The binder covered an exposed loop on the target, with a short strand on one side and a helix carrying a hydrophobic patch on the other. The target was an SMI1/KNR4 family protein from Pseudomonadota, possibly just one domain of it, and the binder was an antibody Fv. All structures and binding effects here were computed, not measured.

Target: MRRYHSHLGRDIVLTGGSARDLAPGQFGVLAIDGGAGGWSVVHKGPDGEVVELNNEMHFELPEEALGFVKELIGLMASEDPAA

Starting Fv: VH: EVQLQQSGPELVKPGASVKMSCKASGYNFTRYYLHWVKQKPGQGLEWIGYIRFKNGTTKYNEKFKGKATLTSDKSSSTAYMELSSLTSEDSAVYYCARMFSDYYWGQGTLVTVSA VL: DIVMTQSPATLSVTPGDRVSLSCRASQSLLNLLHWYRQKSHESPRLLIKYTKTPLSGIPSRFSGSGSGSDFTLSINSVEPEDVGVYYCQNALSPPYTFGSGTKLEIK

Predicted structure:
């Protein structure tokens, strides 16, 4: 089952399926082994390449992984005064 | 407090193997990946790979596949890296690190490969 | 692999100078870029995570900026204790490559 979130203009898809549920540019919170293996965080780039972003922490709950993605999006949305 | 305590320096001969350790304490280590980084004397940093304490899964920089083997022992909160078929190119300091949030690095293990 | 290019290789400055260290990635990093300082005979220390977020205890003279593939670490008034080698790191995808470093020296 897919759930859709929007945070600061960026799309996040929470799904029990795979990265195939993501459109280019979307972030994903993906169940591992139906959620029993935890949750992963990914990004699907403009070319359809999928990159796993959780390189530090094992997320046991989908809410943890969702919180992590929202934190990253917030950091990405922060404007550099020179940009 | 978070600590990553690494094993002491190693002096080894070419062609041998070496296994070093990194003991984690002061945090819930099963929630985090442990990364390994190589630094040759006077040179930059190279990412080797990581291991997840929870289930032992690993990810390697392709450059180090076949050279480095990452393992862990949850009962002792210790991760290990074994380097095989040592050459002078393997002489370096090797760090374990918890990378991301409040990143913590071990003190490094010096490996010297000498005939 | 994502290639991280740092410049200059060496930067010789006088205390009080404002300096900028450059890091360029071979592709967009979505601001998942970290800056480290390594002093002689020490482990690297993370200074700035995610392009612009300083870690706790990092002096306010350090700041990060940039976006996409072009990043800058700034020190607005260099102090003698800032001597060391500064590395940027790709934090987007494995391999989590580092730049070659910028050595900061005091003249």
């Amino acid at each position: 089952m897919r759930r859709y979130h929007s945070h600061l203009g960026r799309d996040i898809v929470l799904t029990g399926g795979s990265a195939r549920d993501l459109a280019p540019g979307q972030f994903g919170v993906l169940a591992i082994d139906g959620g029993a293996g935890g949750w992963s965080v990914v990004h699907k780039g403009p070319d359809g390449e999928v990159v796993e972003l959780n390189n530090e922490m094992h997320f046991e709950l989908p809410e943890e992984a969702l919180g992590f993605v929202k934190e990253l999006i917030g950091l990405m949305a922060s404007e550099d005064p020179a940009a | 407090e978070v600590q990553l305590q690494q094993s002491g320096p190693e002096l080894v001969k070419p062609g041998a193997s070496v296994k070093m350790s990194c003991k984690a304490s002061g945090y819930n280590f099963t929630r985090y990946y442990l990364h390994w980084v190589k630094q040759k004397p006077g040179q930059g940093l190279e990412w080797i790979g990581y291991i997840r304490f929870k289930n032992g899964t690993t990810k390697y920089n392709e450059k180090f596949k076949g050279k480095a083997t990452l393992t862990s022992d949850k009962s002792s909160s210790t991760a290990y890296m074994e380097l095989s078929s040592l050459t002078s190119e393997d002489s370096a300091v090797y760090y374990c690190a918890r990378m991301f949030s409040d990143y913590y690095w071990g003190q490094g293990t010096l490996v010297t490969v000498s005939a | 692999d994502i290639v991280m290019t740092q410049s200059p290789a060496t930067l010789s400055v006088t205390p009080g100078d404002r300096v900028s260290l450059s890091c360029r990635a071979s592709q967009s990093l979505l601001n998942l870029l970290h800056w480290y300082r390594q002093k002689s005979h020490e482990s690297p220390r993370l200074l700035i995570k995610y392009t612009k977020t300083p870690l706790s205890g990092i002096p306010s003279r350090f700041s990060g900026s940039g976006s996409g593939s072009d990043f800058t670490l700034s020190i607005n008034s260099v102090e003698p204790e800032d001597v060391g080698v500064y590395y940027c790191q790709n934090a987007l995808s494995p391999p989590y490559t580092f730049g070659s470093g910028t050595k900061l020296e005091i003249k």

Binder residues are marked HC (heavy chain) or LC (light chain), and unmarked residues are the target's. Numbering runs sequentially along each chain. At the start, the HC lay along the loop from N54 to H58, while the LC reached V51 on the strand and L72, L75 and M76 on the helix.

## Variant 1: HC Y33N

The first change was HC Y33N, in CDR-H1. The tyrosine lay against N54 through M57 and hydrogen bonded to N54 and the E56 backbone. The predicted outcome was a decline in binding. The variant could not be placed reliably on the target, but asparagine was probably too small to cover that stretch of loop.

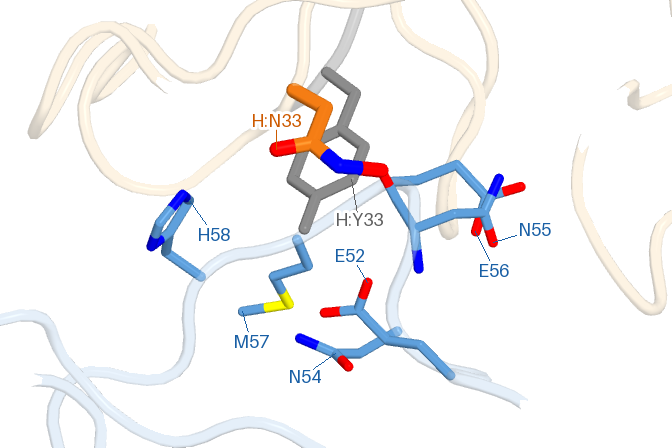
HC Y33N near N54 through H58, with the old side chain in gray, the new one in orange and target residues in blue. Only one of the repeated predictions is pictured each time, with dashes for its possible hydrogen bonds; the text follows the consensus of the predictions, so the two can differ.

## Variant 2: LC N31S

LC N31S changed a CDR-L1 asparagine that only grazed L75 and M76. It weakened predicted binding greatly. No dependable pose emerged, and such faint contacts did not explain the loss. The asparagine may have helped shape its own loop.

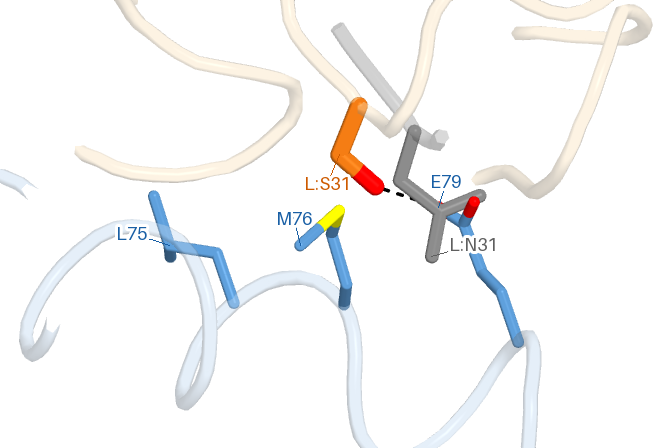
LC N31S beside L75, M76 and E79.

## Variant 3: LC S93K

LC S93K replaced a CDR-L3 serine that rested on V51. Predicted binding was far stronger than for the running best, and this variant took its place. The lysine kept the V51 contact and added a salt bridge to E49. Its long aliphatic stem likely let it lie over the valine while delivering a positive charge to the glutamate.

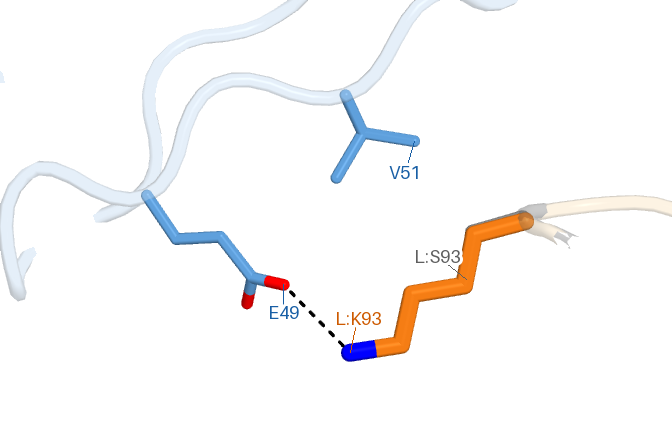
LC S93K with E49 and V51.

## Variant 4: HC T30L/R31S and LC L32K

This variant combined HC T30L/R31S with LC L32K. HC T30 brushed H58, and LC L32 sat against L72. HC R31 bonded backbone to backbone with H58, touched E60 and formed a salt bridge with E64.

The predicted outcome was a steep decline, with no trustworthy pose. Losing the salt bridge or putting a charge against the hydrophobic helix could each have hurt, but the changes were not tested separately.

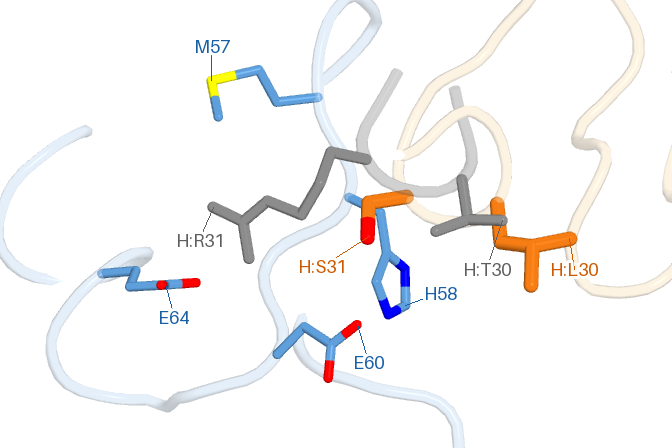
HC T30L/R31S laid onto the earlier design's pose, near M57, H58, E60 and E64.

## Variant 5: LC L92Y

LC L92Y changed a CDR-L3 leucine that leaned on V51. It strengthened predicted binding and joined LC S93K in the running best. The tyrosine covered both V51 and L53, so a broad ring seemed to suit this nonpolar surface. Nearby, LC L30 picked up F27, LC L32 picked up L53 and LC K52 settled against L75.

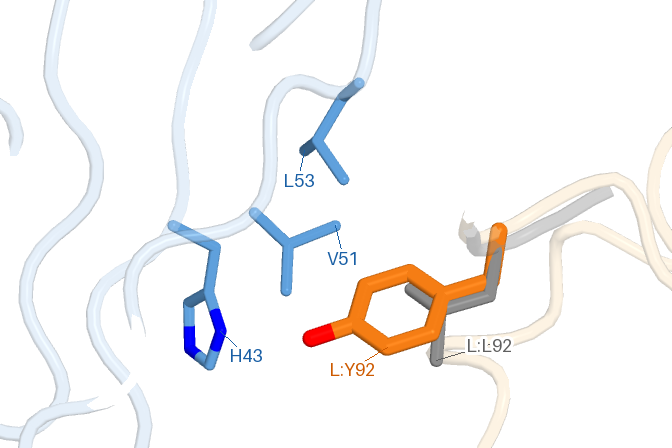
LC L92Y with H43, V51 and L53.

## Variant 6: HC K54Y

HC K54Y replaced a CDR-H2 lysine that lay against H58 and formed a salt bridge with E60. Predicted binding was about level with the running best, so the change was not kept. The tyrosine still touched H58 but gave up the salt bridge. Either that charge pair was worth little or the ring made up for it.

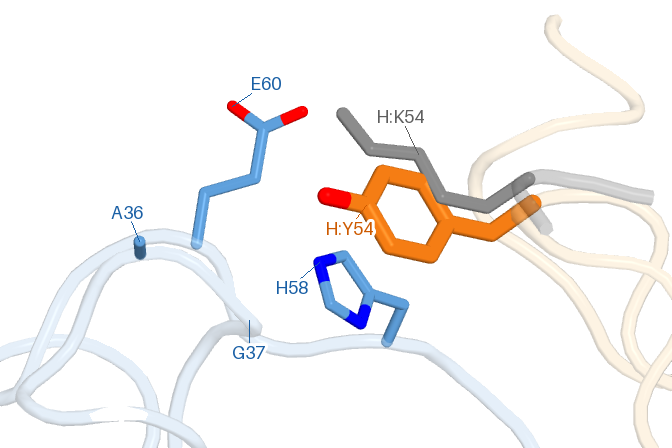
HC K54Y near A36, G37, H58 and E60.

## Variant 7: HC Y50G

The next change was HC Y50G, at a CDR-H2 tyrosine in only marginal contact with E52 and N55. The predicted outcome was a large decline. Glycine made no lasting contact, HC H35 lost its hold on N55, and HC Y33 lost its hydrogen bond to N54. The ring had probably been supporting the neighbors that gripped the loop.

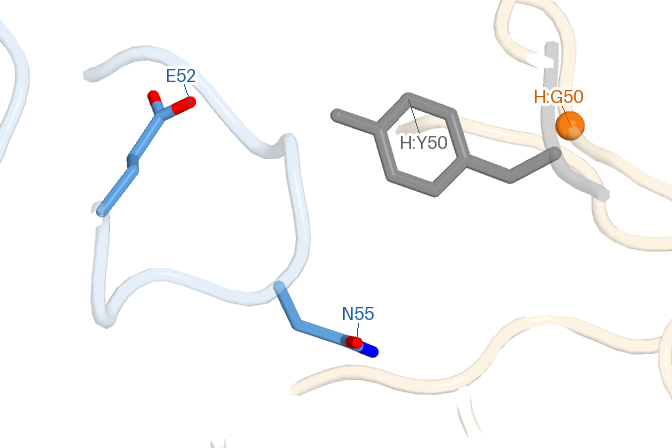
HC Y50G beside E52 and N55.

## Variant 8: LC Y92F

LC Y92F removed the hydroxyl from the ring covering V51 and L53. It left predicted binding about as it was, and tyrosine stayed. Phenylalanine covered the same residues, which suggested that the earlier gain came from the ring itself.

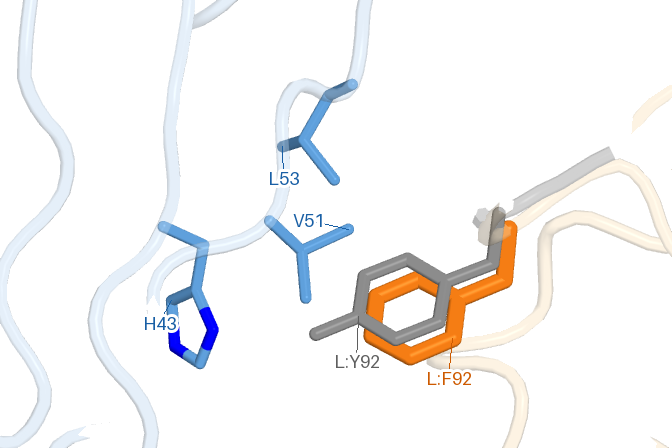
LC Y92F with H43, V51 and L53.

## Variant 9: LC K52N

LC K52N changed a CDR-L2 lysine that by then rested on L75 and hydrogen bonded to its backbone. Predicted binding was roughly equal to that of the running best, which was retained. The shorter asparagine hardly reached L75, so this contact near the end of the helix seemed dispensable.

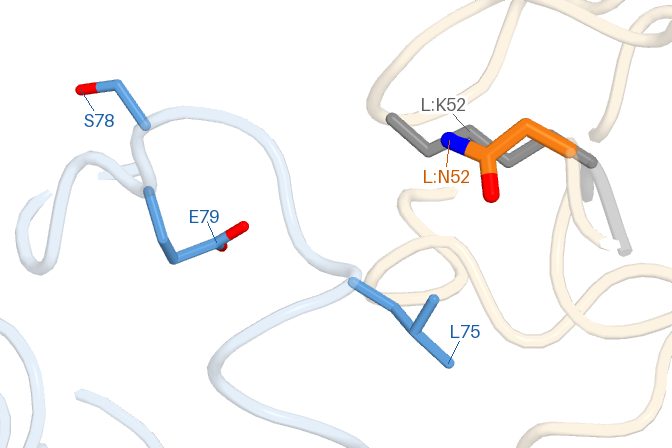
LC K52N near L75, S78 and E79.

## Variant 10: LC K93F

The change here was LC K93F, at the lysine that touched V51 and paired with E49. The predicted outcome was a decline. Phenylalanine kept the V51 contact but could not form the salt bridge. Since serine had also touched V51, the charge was the likely source of lysine's advantage.

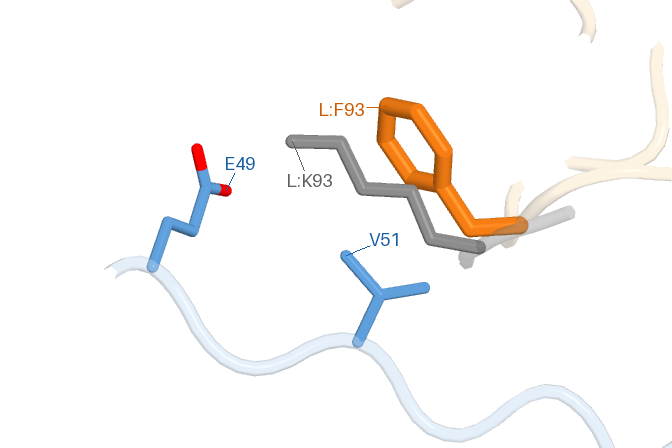
LC K93F with E49 and V51.

## Variant 11: HC Y33N

HC Y33N was tried again, now with LC L92Y/S93K present. The tyrosine still spanned N54 through M57 and hydrogen bonded to N54 and the E56 backbone. The change weakened predicted binding. This time there was a pose to inspect: asparagine kept the E56 backbone bond and bonded to the N55 backbone, but lost N54 and M57. A new polar contact apparently could not replace the ring's coverage.

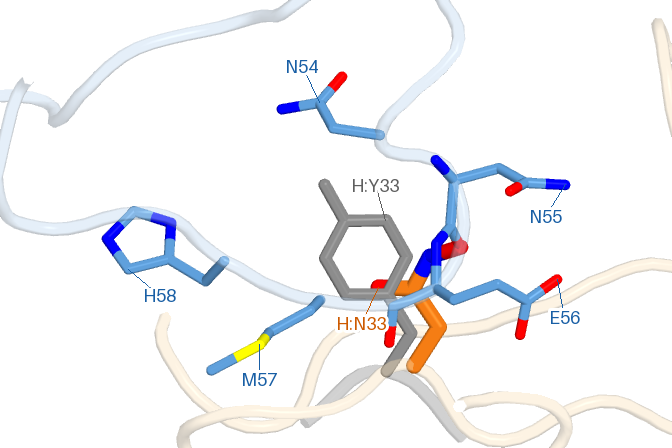
HC Y33N along the loop from N54 to H58.

## Variant 12: HC Y32F

HC Y32F changed a CDR-H1 tyrosine that by this point only skimmed E56 and M57. Predicted binding was on a par with the running best, and the change was dropped. Phenylalanine settled against M57, and the hydroxyl seemed to have contributed little.

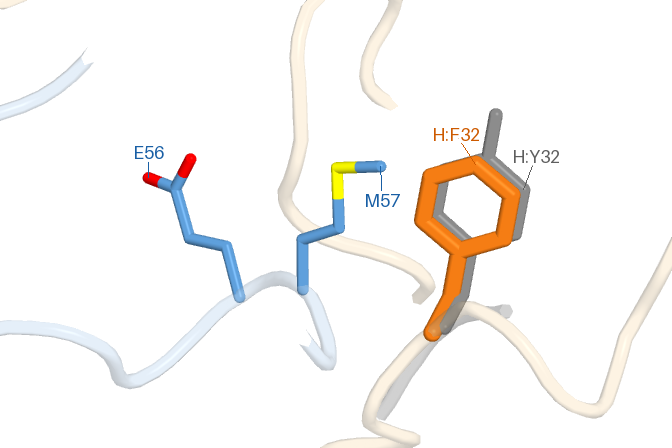
HC Y32F beside E56 and M57.

## Variant 13: HC Y50F

Next came HC Y50F, at the tyrosine on the fringe of E52 and N55. The predicted outcome was essentially no change, so tyrosine stayed. Phenylalanine rested on N55, and HC Y33 and HC H35 kept their contacts. Taken with the glycine result, this suggested that the position needed the ring's bulk but not its hydroxyl.

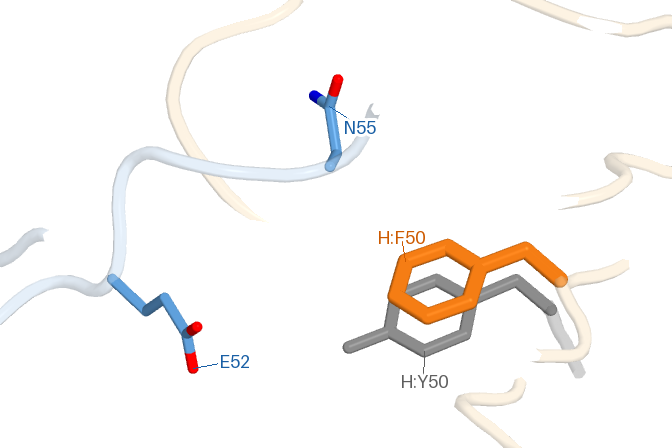
HC Y50F beside E52 and N55.

## Variant 14: LC Y96R

LC Y96R replaced a CDR-L3 tyrosine that pressed against N55. It weakened predicted binding. Arginine hydrogen bonded to N55, but HC H35 no longer packed against that residue and HC Y33 lost its bond to N54. A flexible, charged side chain probably made a poorer wall for the N55 pocket than a flat ring.

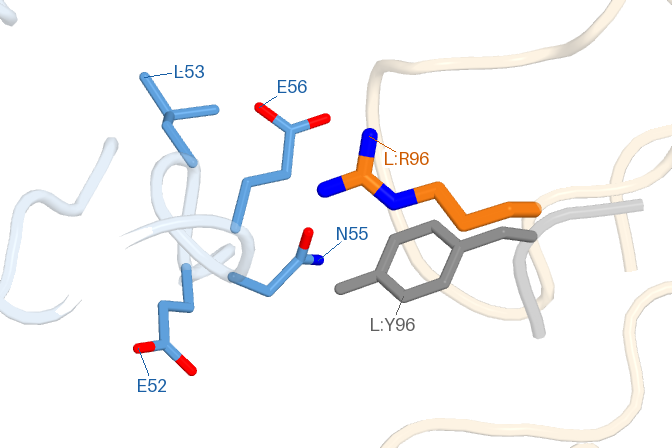
LC Y96R near E52, L53, N55 and E56.

## Variant 15: LC A91S

LC A91S changed a CDR-L3 alanine whose backbone hydrogen bonded to N55. Predicted binding was about level with the running best, and alanine was retained. Serine kept that bond and added one from its side chain. The extra bond may only have repaid the cost of taking the hydroxyl out of water.

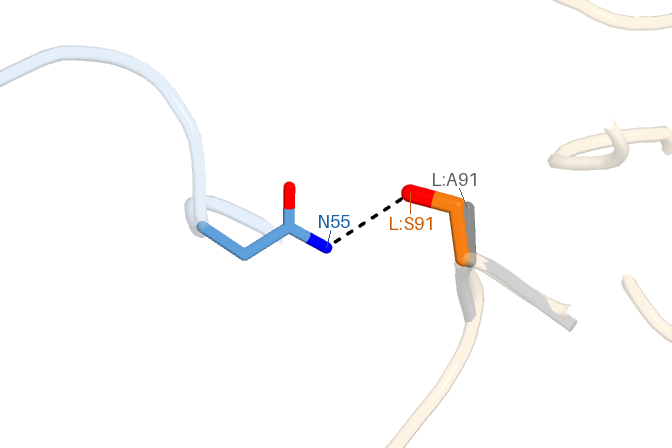
LC A91S with N55.

## Variant 16: HC R31K/K54Y/F100G

This variant carried HC R31K/K54Y/F100G. HC R31 bonded to the H58 backbone, touched E60 and paired with E64. HC K54 touched H58 and paired with E60, while HC F100, in CDR-H3, lay on E56 and M57. The predicted outcome was an improvement, and this became the running best.

HC K31 kept the H58 bonds and the E64 salt bridge and also lay against M57. HC Y54 rested on H58. HC G100 scarcely reached E56, but HC M99 now packed against it, perhaps because removing the ring made room. HC K54Y alone had been neutral, so the other changes or the combination probably mattered, though neither could be singled out.

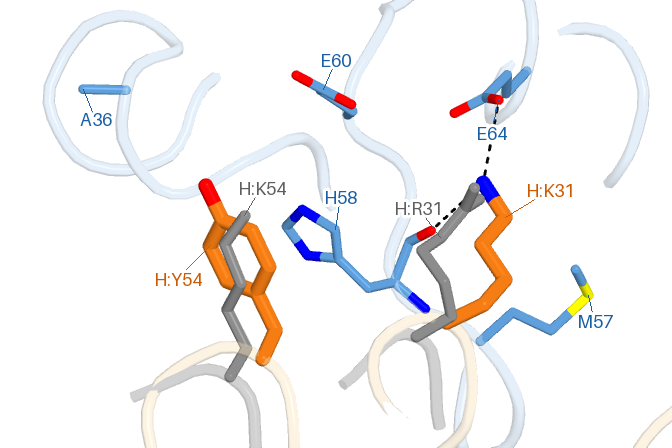
HC R31K/K54Y near A36, M57, H58, E60 and E64.

## Variant 17: HC Y33F and LC Y92L/Y96W

HC Y33F was combined with LC Y92L/Y96W. HC Y33 hydrogen bonded to N54 and lay along N55 through M57, LC Y92 covered V51 and L53, and LC Y96 touched N55. Together the changes weakened predicted binding.

HC F33 kept its place on the loop but lost the N54 hydrogen bond, LC L92 made only glancing contacts, and LC W96 still touched N55. Undoing the earlier gain from LC L92Y was a plausible cause, but the other changes may have contributed.

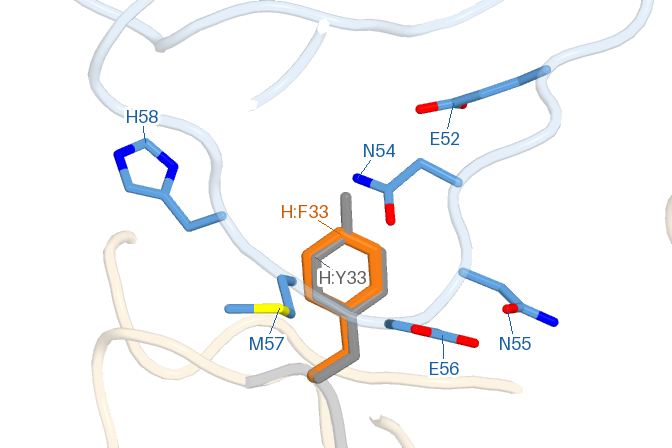
HC Y33F with E52 and the loop from N54 to H58.

## What the target wanted

The best design overall was variant 16, carrying HC R31K/K54Y/F100G and LC L92Y/S93K. It had a confidently modelled interface and was predicted to bind far better than the starting Fv.

Final Fv: VH: EVQLQQSGPELVKPGASVKMSCKASGYNFTKYYLHWVKQKPGQGLEWIGYIRFYNGTTKYNEKFKGKATLTSDKSSSTAYMELSSLTSEDSAVYYCARMGSDYYWGQGTLVTVSA VL: DIVMTQSPATLSVTPGDRVSLSCRASQSLLNLLHWYRQKSHESPRLLIKYTKTPLSGIPSRFSGSGSGSDFTLSINSVEPEDVGVYYCQNAYKPPYTFGSGTKLEIK

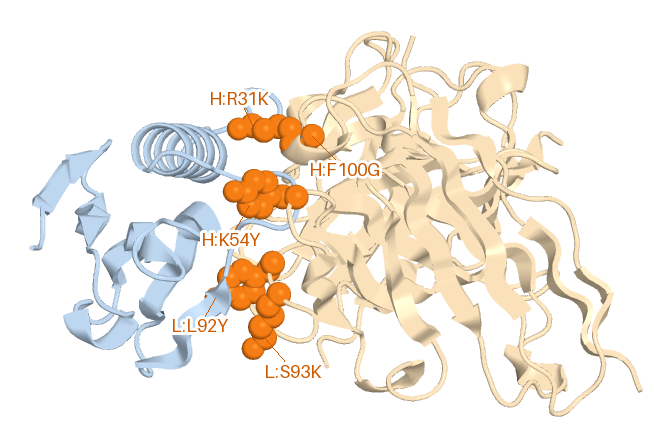
The final complex, with the target in pale blue, the binder in pale orange and side chains that differ from the start as orange spheres.

The predictions favored an aromatic-rich grip on the loop from N54 to H58: tyrosine at HC 33 to span it, tyrosine or phenylalanine at HC 50, and a ring at LC 96 to enclose N55 alongside HC H35. On the strand, they favored an aromatic at LC 92 over V51 and L53, and a lysine at LC 93 to reach E49. Every running best also kept a positive residue at HC 31 facing E64 and a leucine at LC 32 against L72, although neither position was tested alone.

The predictions went against shrinking HC Y33 or HC Y50, putting arginine at LC 96, losing the charge at LC 93, or swapping LC N31 for serine. They tolerated the substitutions tried at HC 32, HC 54, LC 52 and LC 91. Extra hydrogen bonds to N55 brought no predicted gain, and a residue with little direct contact was not necessarily safe to change.